# Editing a nanobody against an archaeal flavodoxin

The surface this nanobody covers is a patchwork of helix, strand and loop on a flavodoxin from the TACK group of archaea. Hydrophobic side chains lie there beside acidic ones and stretches of exposed backbone.

Target sequence: MDVLKKLVAFYSLTGNTRFVAEKIAEQLNADLCEVTDKNHKKGKTLFLKGGYASIRQKLTEIEVTKPINDYDLVIVGSPVWAGKIAPAIRTFLATNDFSDKQVAFFVTVGGNKTKKTFENIKKTIEAKPTVKGLAITKPLDNQKETQEQVVEWCRQLKNE

Starting nanobody: QVQLQESGGGSVQAGGSLTLSCAASGYTSSRGVSGWFRQAPGKENEGVAAILASGGSTTYADSVKGRFTISRDNAKDTVYLRMNSLKPEDTAIYYCASIFVNPRSLGLAKYWGQGTQVTVSS

Co-folded model of the target and the binder:
Amino acid sequence: MDVLKKLVAFYSLTGNTRFVAEKIAEQLNADLCEVTDKNHKKGKTLFLKGGYASIRQKLTEIEVTKPINDYDLVIVGSPVWAGKIAPAIRTFLATNDFSDKQVAFFVTVGGNKTKKTFENIKKTIEAKPTVKGLAITKPLDNQKETQEQVVEWCRQLKNE
Amino acid sequence: QVQLQESGGGSVQAGGSLTLSCAASGYTSSRGVSGWFRQAPGKENEGVAAILASGGSTTYADSVKGRFTISRDNAKDTVYLRMNSLKPEDTAIYYCASIFVNPRSLGLAKYWGQGTQVTVSS
Repeated sequence: MDVLKKLVAFYSLTGNTRFVAEKIAEQLNADLCEVTDKNHKKGKTLFLKGGYASIRQKLTEIEVTKPINDYDLVIVGSPVWAGKIAPAIRTFLATNDFSDKQVAFFVTVGGNKTKKTFENIKKTIEAKPTVKGLAITKPLDNQKETQEQVVEWCRQLKNE
Repeated sequence: QVQLQESGGGSVQAGGSLTLSCAASGYTSSRGVSGWFRQAPGKENEGVAAILASGGSTTYADSVKGRFTISRDNAKDTVYLRMNSLKPEDTAIYYCASIFVNPRSLGLAKYWGQGTQVTVSS
């Protein structure tokens, strides 16, 4: 019997995104992959040695705790800051090949709804749509509601 | 070991076209961020074009926008730079580069090719 391998890859600064990632991983029996930003406080632009400002895909230095290579489904989680995903997740999406994988997204927000963030993510990686992306407001402040949203969202993922 | 090999450079008259190729070996279907840089005599390296790992998002330097097109052939592990309407100021050594998450080290790995000369005469 083949078991699909699932990974939840996330970046979290305040623990909100980690909380959601852990609940999703528990619900789906998925592994966790933490994406860390080695240059978090410096905000350095990293695009190939010798890059110039006219090339504006801004990357940061990252490490991951697991490679994506052996996984069939990769769920990617990020906080949204000023309408944008975290630089570490932008870099993770840009530097990994998702062409042979199913991809789903969740974001954590401080109180603003943002549909444009999911549209931008989809364009970046040309991912096959699976289900509607999940956006959760202040999950650490709303843990019961967050759990309910995660359970329902994961049910939709399983039916894909 | 990842190795990048450029090809397609050469001499052309102003207004002409060239297509550069960058073939990758040593990593199978890994298609990180790929891009082209150039270095003209007496100048610093200039980023020319980049294409993301999933192949859908591209960026270009203002000096080449509308004239150059970056693309990727995943089946051949090759990235291309189609250069049209070439000008003498496009004369440079062109380098391809690749950056991706290395599954062994779990961090970003960065590779450069050896460069290919493009010369555009008046």

Every structure and binding outcome here comes from computation, with nothing measured. Residues are numbered sequentially along each chain, without an antibody numbering scheme. Edits are always to the binder, and each mutant is built on and compared with the best design so far, the incumbent.

## L52I

In CDR2, the binder's L52 rests against target A94 and T124. What is the expected effect of L52I on binding?

It is expected to enhance binding, and the mutant becomes the incumbent. Isoleucine keeps only the A94 contact, but binder S54 gains hydrogen bonds to the backbone of target N96 and F98. The branch near isoleucine's backbone may help seat the loop.

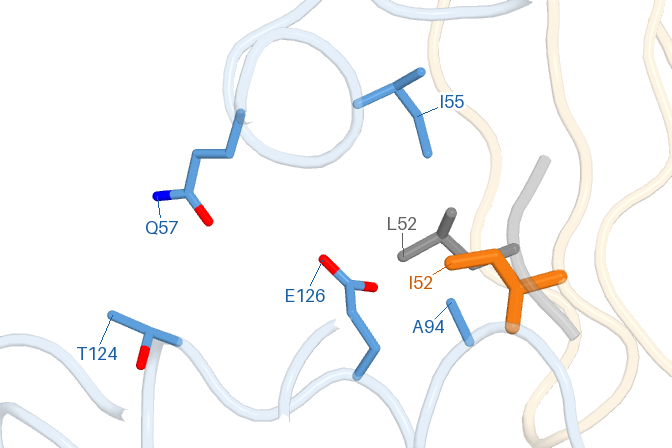
L52I near target A94 and T124, with the old side chain gray, the new one orange and target residues blue. The close-ups each come from a single predicted structure, whose polar contacts are dashed; the discussion ignores those that don't recur across predictions.

## F100L

The binder's F100, in CDR3, only grazes target T95. After F100L, does the nanobody bind more or less avidly?

Less avidly, the prediction suggests. Leucine also grazes T95, but despite some gains elsewhere, binder V101 loses its backbone hydrogen bond to T95 and binder S54 its bond to target N96. The ring may support the loop's shape, so F100 stays.

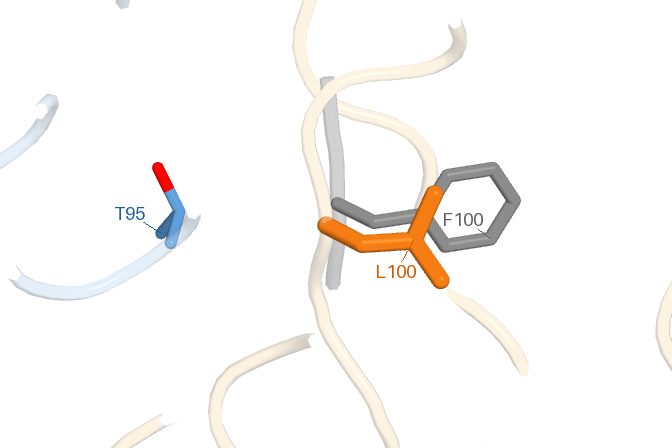
F100L beside target T95.

## R31E and A50V

Binder R31, in CDR1, brushes target T95, N96 and D97, while A50, in CDR2, sits against target F47 and I55. Where does the mutant with R31E and A50V land relative to the incumbent?

Far below it in predicted binding, with no reliable placement on the target. Glutamate could repel D97, or valine could crowd a tight spot. Neither edit can be blamed individually, and both are dropped.

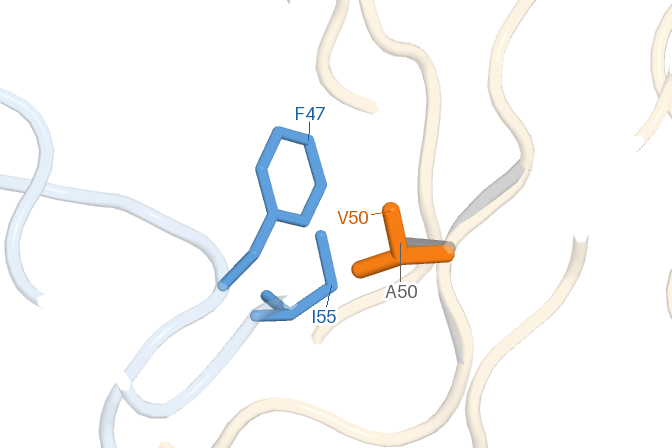
A50V laid onto the earlier design's pose, near target F47 and I55.

## A50S and V101S

Binder A50 touches target F47 and I55. In CDR3, V101 lies against target T95 and N96, with a backbone hydrogen bond to T95. Is the binder improved by A50S and V101S?

It appears not; predicted binding hardly changes, and the incumbent stands. The pose shifts, S50 hydrogen-bonds to target Q57, and S101 keeps the T95 bond while adding one to N96. Binder S54 loses its bonds to target N96 and F98, so gains and losses may cancel.

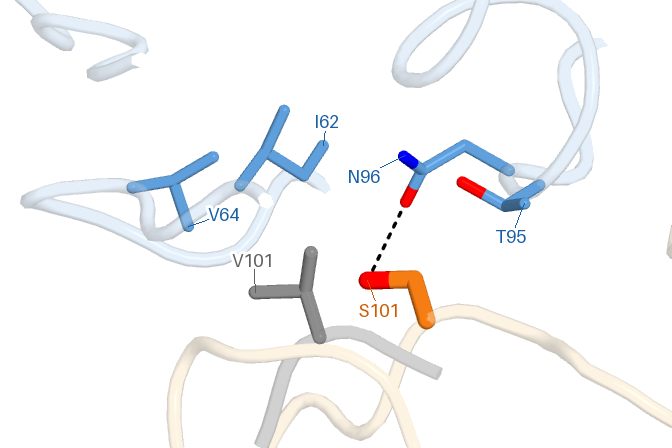
V101S among target I62, V64, T95 and N96.

## L108S

The binder's L108, in CDR3, nestles against target E61, I62 and T95. How would L108S change engagement with the target?

It is predicted to weaken engagement greatly, leaving no trustworthy model of the complex. Serine is probably too small and polar to cover this patch between strand and helix. Leucine stays.

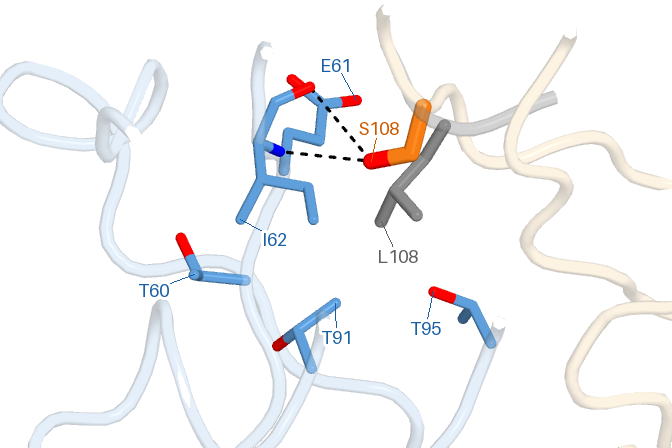
L108S near target E61, I62, T91 and T95.

## G55W

Binder G55, in CDR2, has no lasting contact with the target. Is the nanobody a worse binder after G55W?

No, it is predicted to bind better, and the mutant becomes the incumbent. Tryptophan lies against target L93, F98, I125 and K128 and hydrogen-bonds to the L93 backbone. Its broad ring, which carries a hydrogen-bond donor, seems well suited to a largely hydrophobic site that glycine leaves empty.

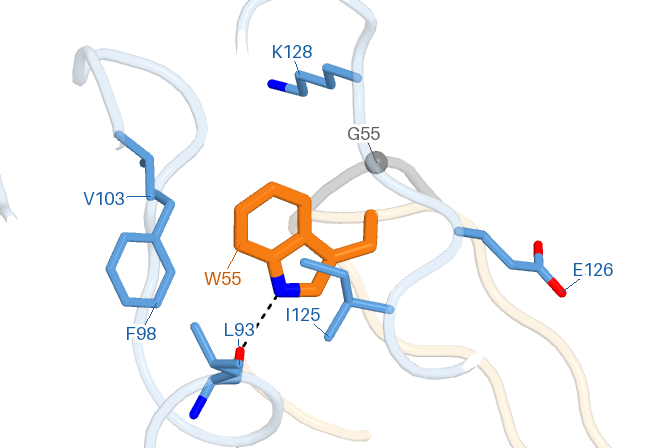
G55W among target L93, F98, I125 and K128.

## I99G

The binder's I99, in CDR3, leans on target F47. What should we expect I99G to do to binding?

It is expected to diminish binding sharply, and no convincing bound arrangement emerges. Glycine removes a hydrophobic side chain and frees the backbone, either of which could unsettle the base of CDR3. The edit is discarded.

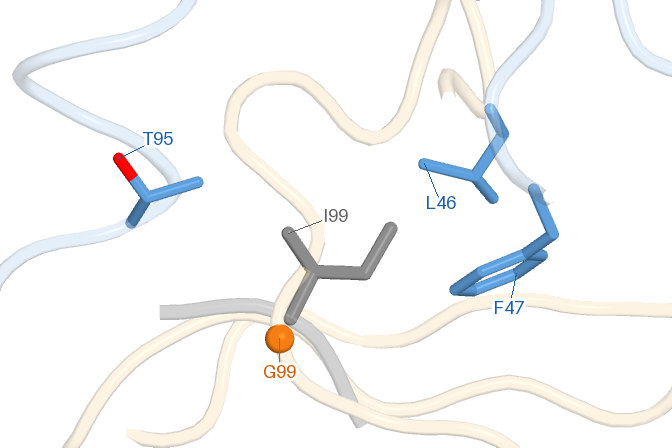
I99G laid onto the earlier design's pose, near target L46, F47 and T95.

## I52L and I99V

Binder I52 touches target A94, and I99 touches target F47. After I52L and I99V, is binding more or less avid?

Apparently neither; modelled binding looks about the same, so the incumbent remains. L52 still meets A94, and V99 reaches both F47 and target T95. Valine preserves isoleucine's branched, hydrophobic character, which may suffice. Since the earlier L52I helped, the edits could also be offsetting each other.

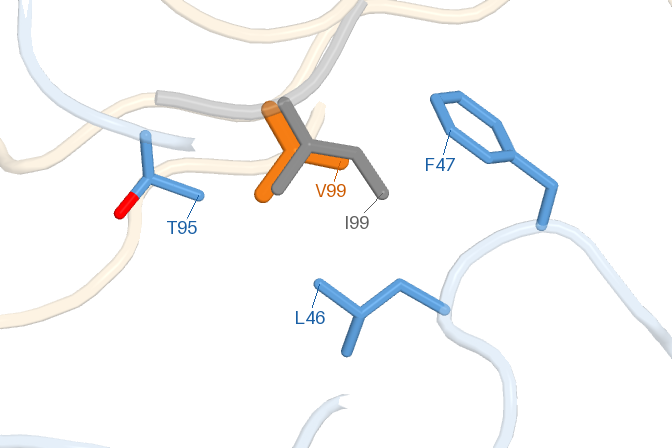
I99V beside target L46, F47 and T95.

## S54D and I99L

Binder S54 hydrogen-bonds to the backbone of target N96 and F98, and I99 rests on target F47. Where do S54D and I99L together put the mutant relative to the incumbent?

Far below it, by prediction, and neither edit is kept. D54 loses serine's bonds and brings a negative charge close to target D97. L99 leaves F47 and only skims target T95. Repulsion is a plausible cause, but poorer packing may contribute.

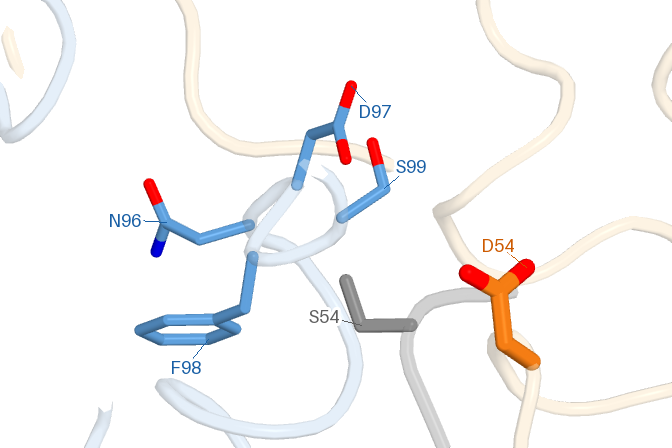
S54D near target N96, D97, F98 and S99.

## V33I

In CDR1, the binder's V33 contacts target F47 and A94. Does V33I improve the binder?

It appears not; computed binding is about level, and valine stays for now. Isoleucine keeps A94 and trades F47 for target T95, while binder W55 picks up target A127. The extra carbon seems to redistribute contact without much net benefit.

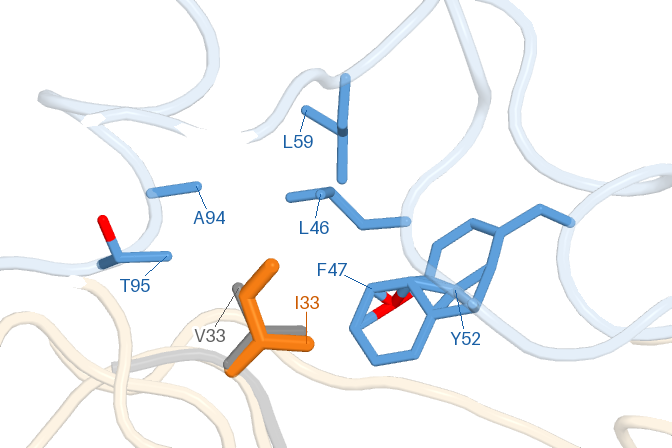
V33I among target F47, A94 and T95.

## T59I and V101H

Binder T59, in CDR2, meets target I55, while V101 lies along target T95 and N96. How would T59I and V101H alter engagement?

They are predicted to weaken it severely, and both are dropped. I59 now touches target L48 and L59, and H101 adds contact with target V64 and a hydrogen bond to N96. However, the pose shifts and binder S54 loses its hold on target N96 and F98. Either larger side chain could be displacing the nanobody.

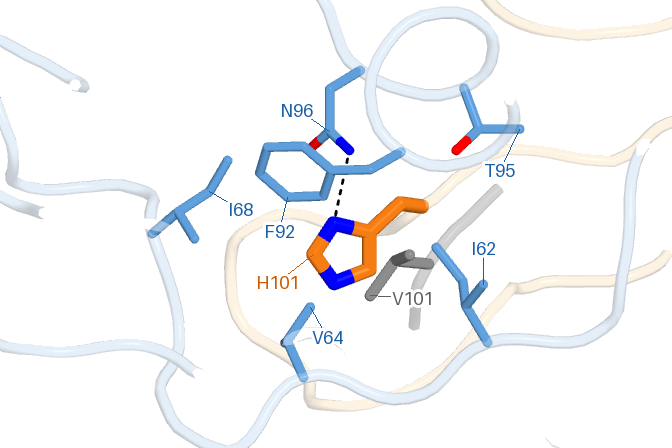
V101H among target V64, T95 and N96.

## S54G

Binder S54 touches target F98 and hydrogen-bonds to the backbone there and at N96. Does S54G make the nanobody a worse binder than the incumbent?

Yes, it is predicted to bind worse, so serine stays. Glycine makes no stable contact, and binder F37 and I99 also slip off target F47. This lone edit suggests that serine contributes something of its own, probably through its hydroxyl.

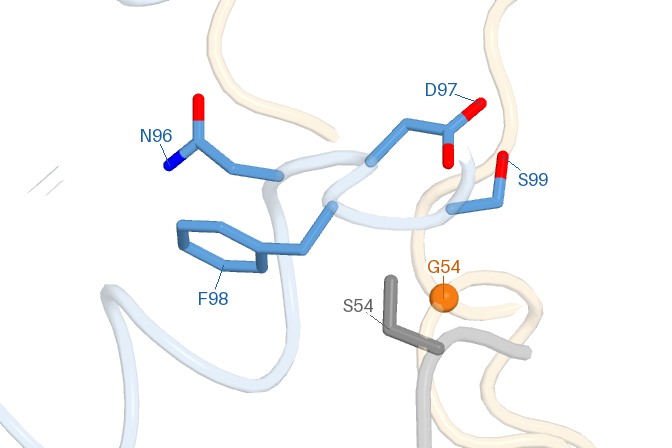
S54G beside target N96, D97, F98 and S99.

## V101R and G107R

In the binder's CDR3, V101 contacts target T95 and N96, and G107 lightly brushes target I62 and E63. What is the expected effect of V101R with G107R?

Binding is expected to fall steeply, and the incumbent stands. R107 forms a salt bridge with E63, and R101 reaches target V64 and I68 and hydrogen-bonds to N96. Yet the pose shifts, and binder S54 loses its bonds to the target backbone. Accommodating these long side chains may cost more than their contacts repay, though their separate effects are unknown.

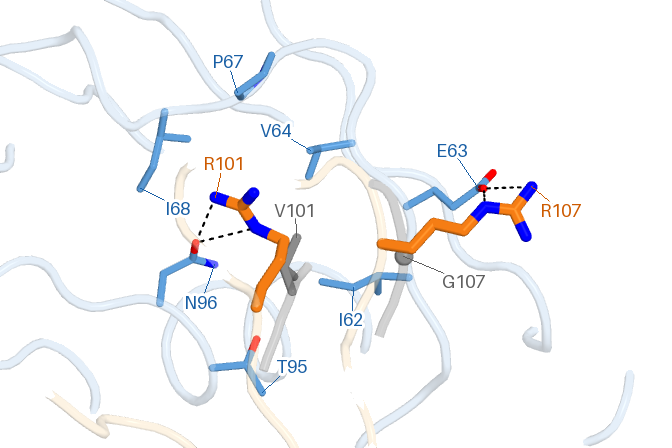
V101R and G107R near target E63, V64, I68 and N96.

## V33I and G35I

In CDR1, binder V33 touches target F47 and A94, and G35 just grazes F47. With V33I and G35I, does the nanobody bind more or less avidly?

More avidly, the model suggests, and this mutant becomes the incumbent. I33 meets target L59 and makes a backbone hydrogen bond with A94, while I35 only skims target I55. V33I alone is neutral, so the gain points to G35I or the combination. Its slight contact explains little; I35 may instead brace the binder's own structure.

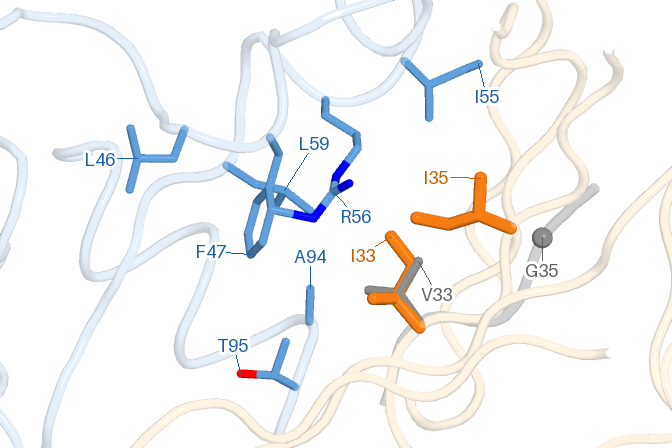
V33I and G35I near target F47, I55, L59 and A94.

## S54L

Binder S54 still hydrogen-bonds to the backbone of target N96 and F98. Where does the S54L mutant land against the incumbent?

Below it in predicted binding, so serine stays. Leucine touches target F98 and S99 but has no hydroxyl to make those bonds, and neighbouring binder W55 loses its bond to target L93. Hydrophobic contact seems a poor substitute at this stretch of exposed backbone.

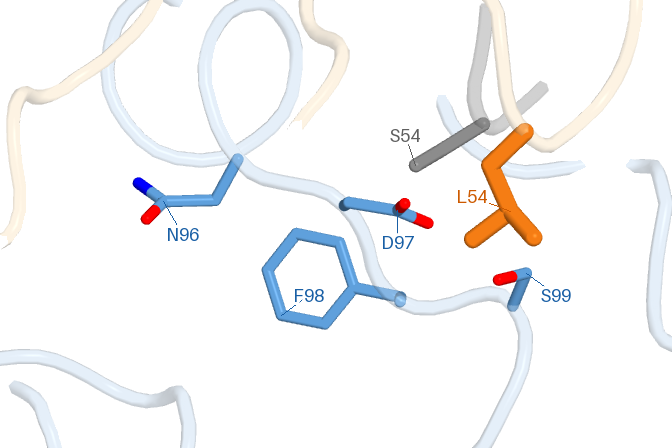
S54L against target N96, D97, F98 and S99.

## I35Q and I99Q

Binder I35 skims target I55, and I99 now only brushes target T95. Is the binder improved by I35Q and I99Q?

It appears not; predicted binding worsens, and both isoleucines stay. Q35 has no consistent target contact, Q99 touches target F47, and binder L108 loses target T91. Polar amides may sit poorly in this hydrophobic neighbourhood, though the pair does not reveal which edit matters more.

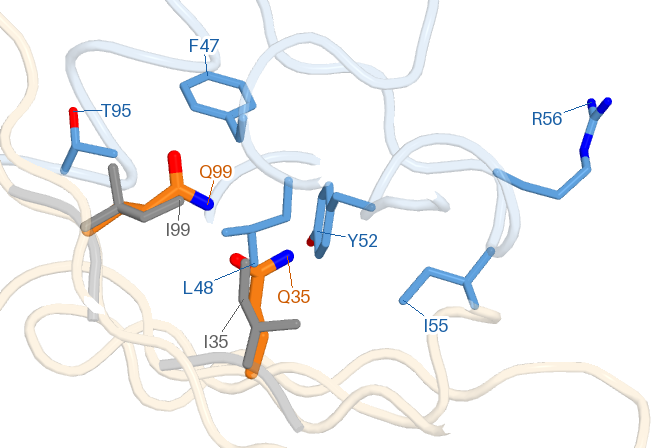
I99Q and I35Q near target F47, I55 and T95.

## W55P

Binder W55 lies against target L93, F98, V103 and A127 and hydrogen-bonds to the L93 backbone. How would W55P change engagement?

It weakens predicted engagement, and tryptophan stays. Proline touches only target E126, and binder S54 loses its bond to target N96. Like glycine, proline can neither fill the hydrophobic site nor donate a side-chain hydrogen bond, which likely explains the loss.

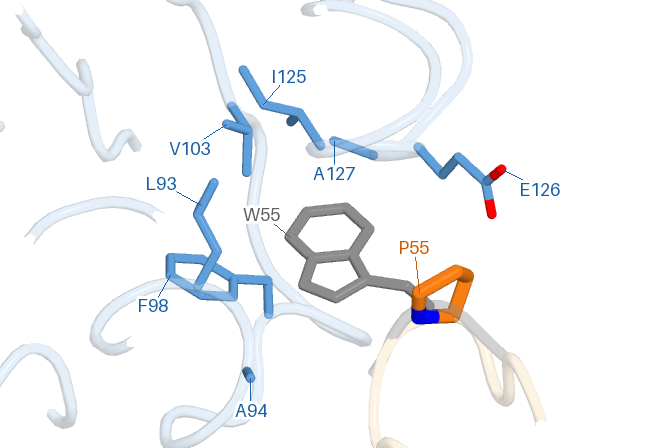
W55P near target L93, F98, V103 and E126.

## V101I

Binder V101 rests on target T95 and N96, with a backbone hydrogen bond to T95. Is the nanobody a worse binder after V101I?

No, it is predicted to bind about the same, and valine is retained. Isoleucine preserves those interactions and also reaches target I62 and V64. With serine also tolerated in a paired edit, the backbone bond may matter more here than extra side-chain contact.

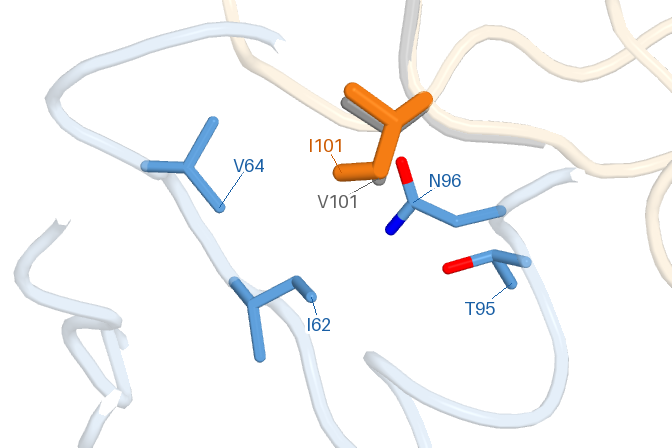
V101I among target I62, V64, T95 and N96.

## The resulting design

The best design overall carries V33I, G35I, L52I and G55W. It is predicted to bind far better than the starting nanobody, and its interface is modelled with confidence.

Final sequence: QVQLQESGGGSVQAGGSLTLSCAASGYTSSRGISIWFRQAPGKENEGVAAIIASWGSTTYADSVKGRFTISRDNAKDTVYLRMNSLKPEDTAIYYCASIFVNPRSLGLAKYWGQGTQVTVSS

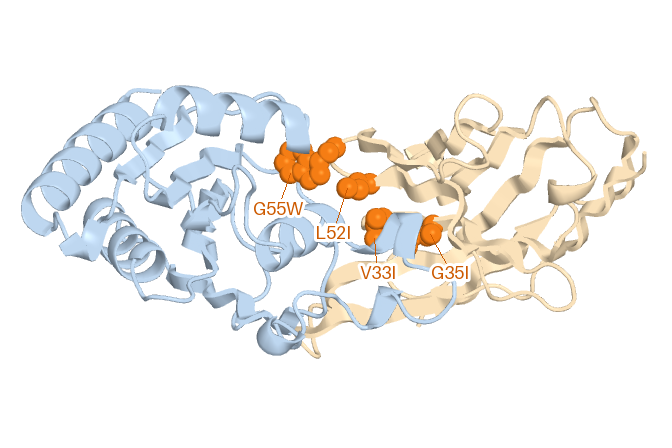
The whole final complex, with the target pale blue, the binder pale orange and the side chains that differ from the start as orange spheres.

## What this target wants

In CDR2, the predictions favor tryptophan at binder position 55, covering target L93, F98, V103 and A127. Beside it they favor serine at 54, bonding to the backbone of target N96 and F98. Isoleucine at 52 meets target A94, although leucine does about as well when paired with valine at 99.

In CDR3, they favor leucine at 108 against target E61, I62, T91 and T95, phenylalanine at 100, and isoleucine or perhaps valine at 99. A modest side chain serves at 101, whose backbone bonds to target T95. Binder L106 bonds to the backbone of target V64, and K110 pairs with target E61, but neither is tested by an edit. In CDR1, isoleucines at 33 and 35 are favored together.

The predictions argue against glycine at binder positions 54 and 99, leucine at 54 or 100, proline at 55 and serine at 108. Paired edits also caution, less conclusively, against acidic residues near target D97, glutamines at 35 and 99, and histidine or arginine at 101. New contacts alone do not ensure better predicted binding, especially when they shift the pose and cost the binder interactions it already has.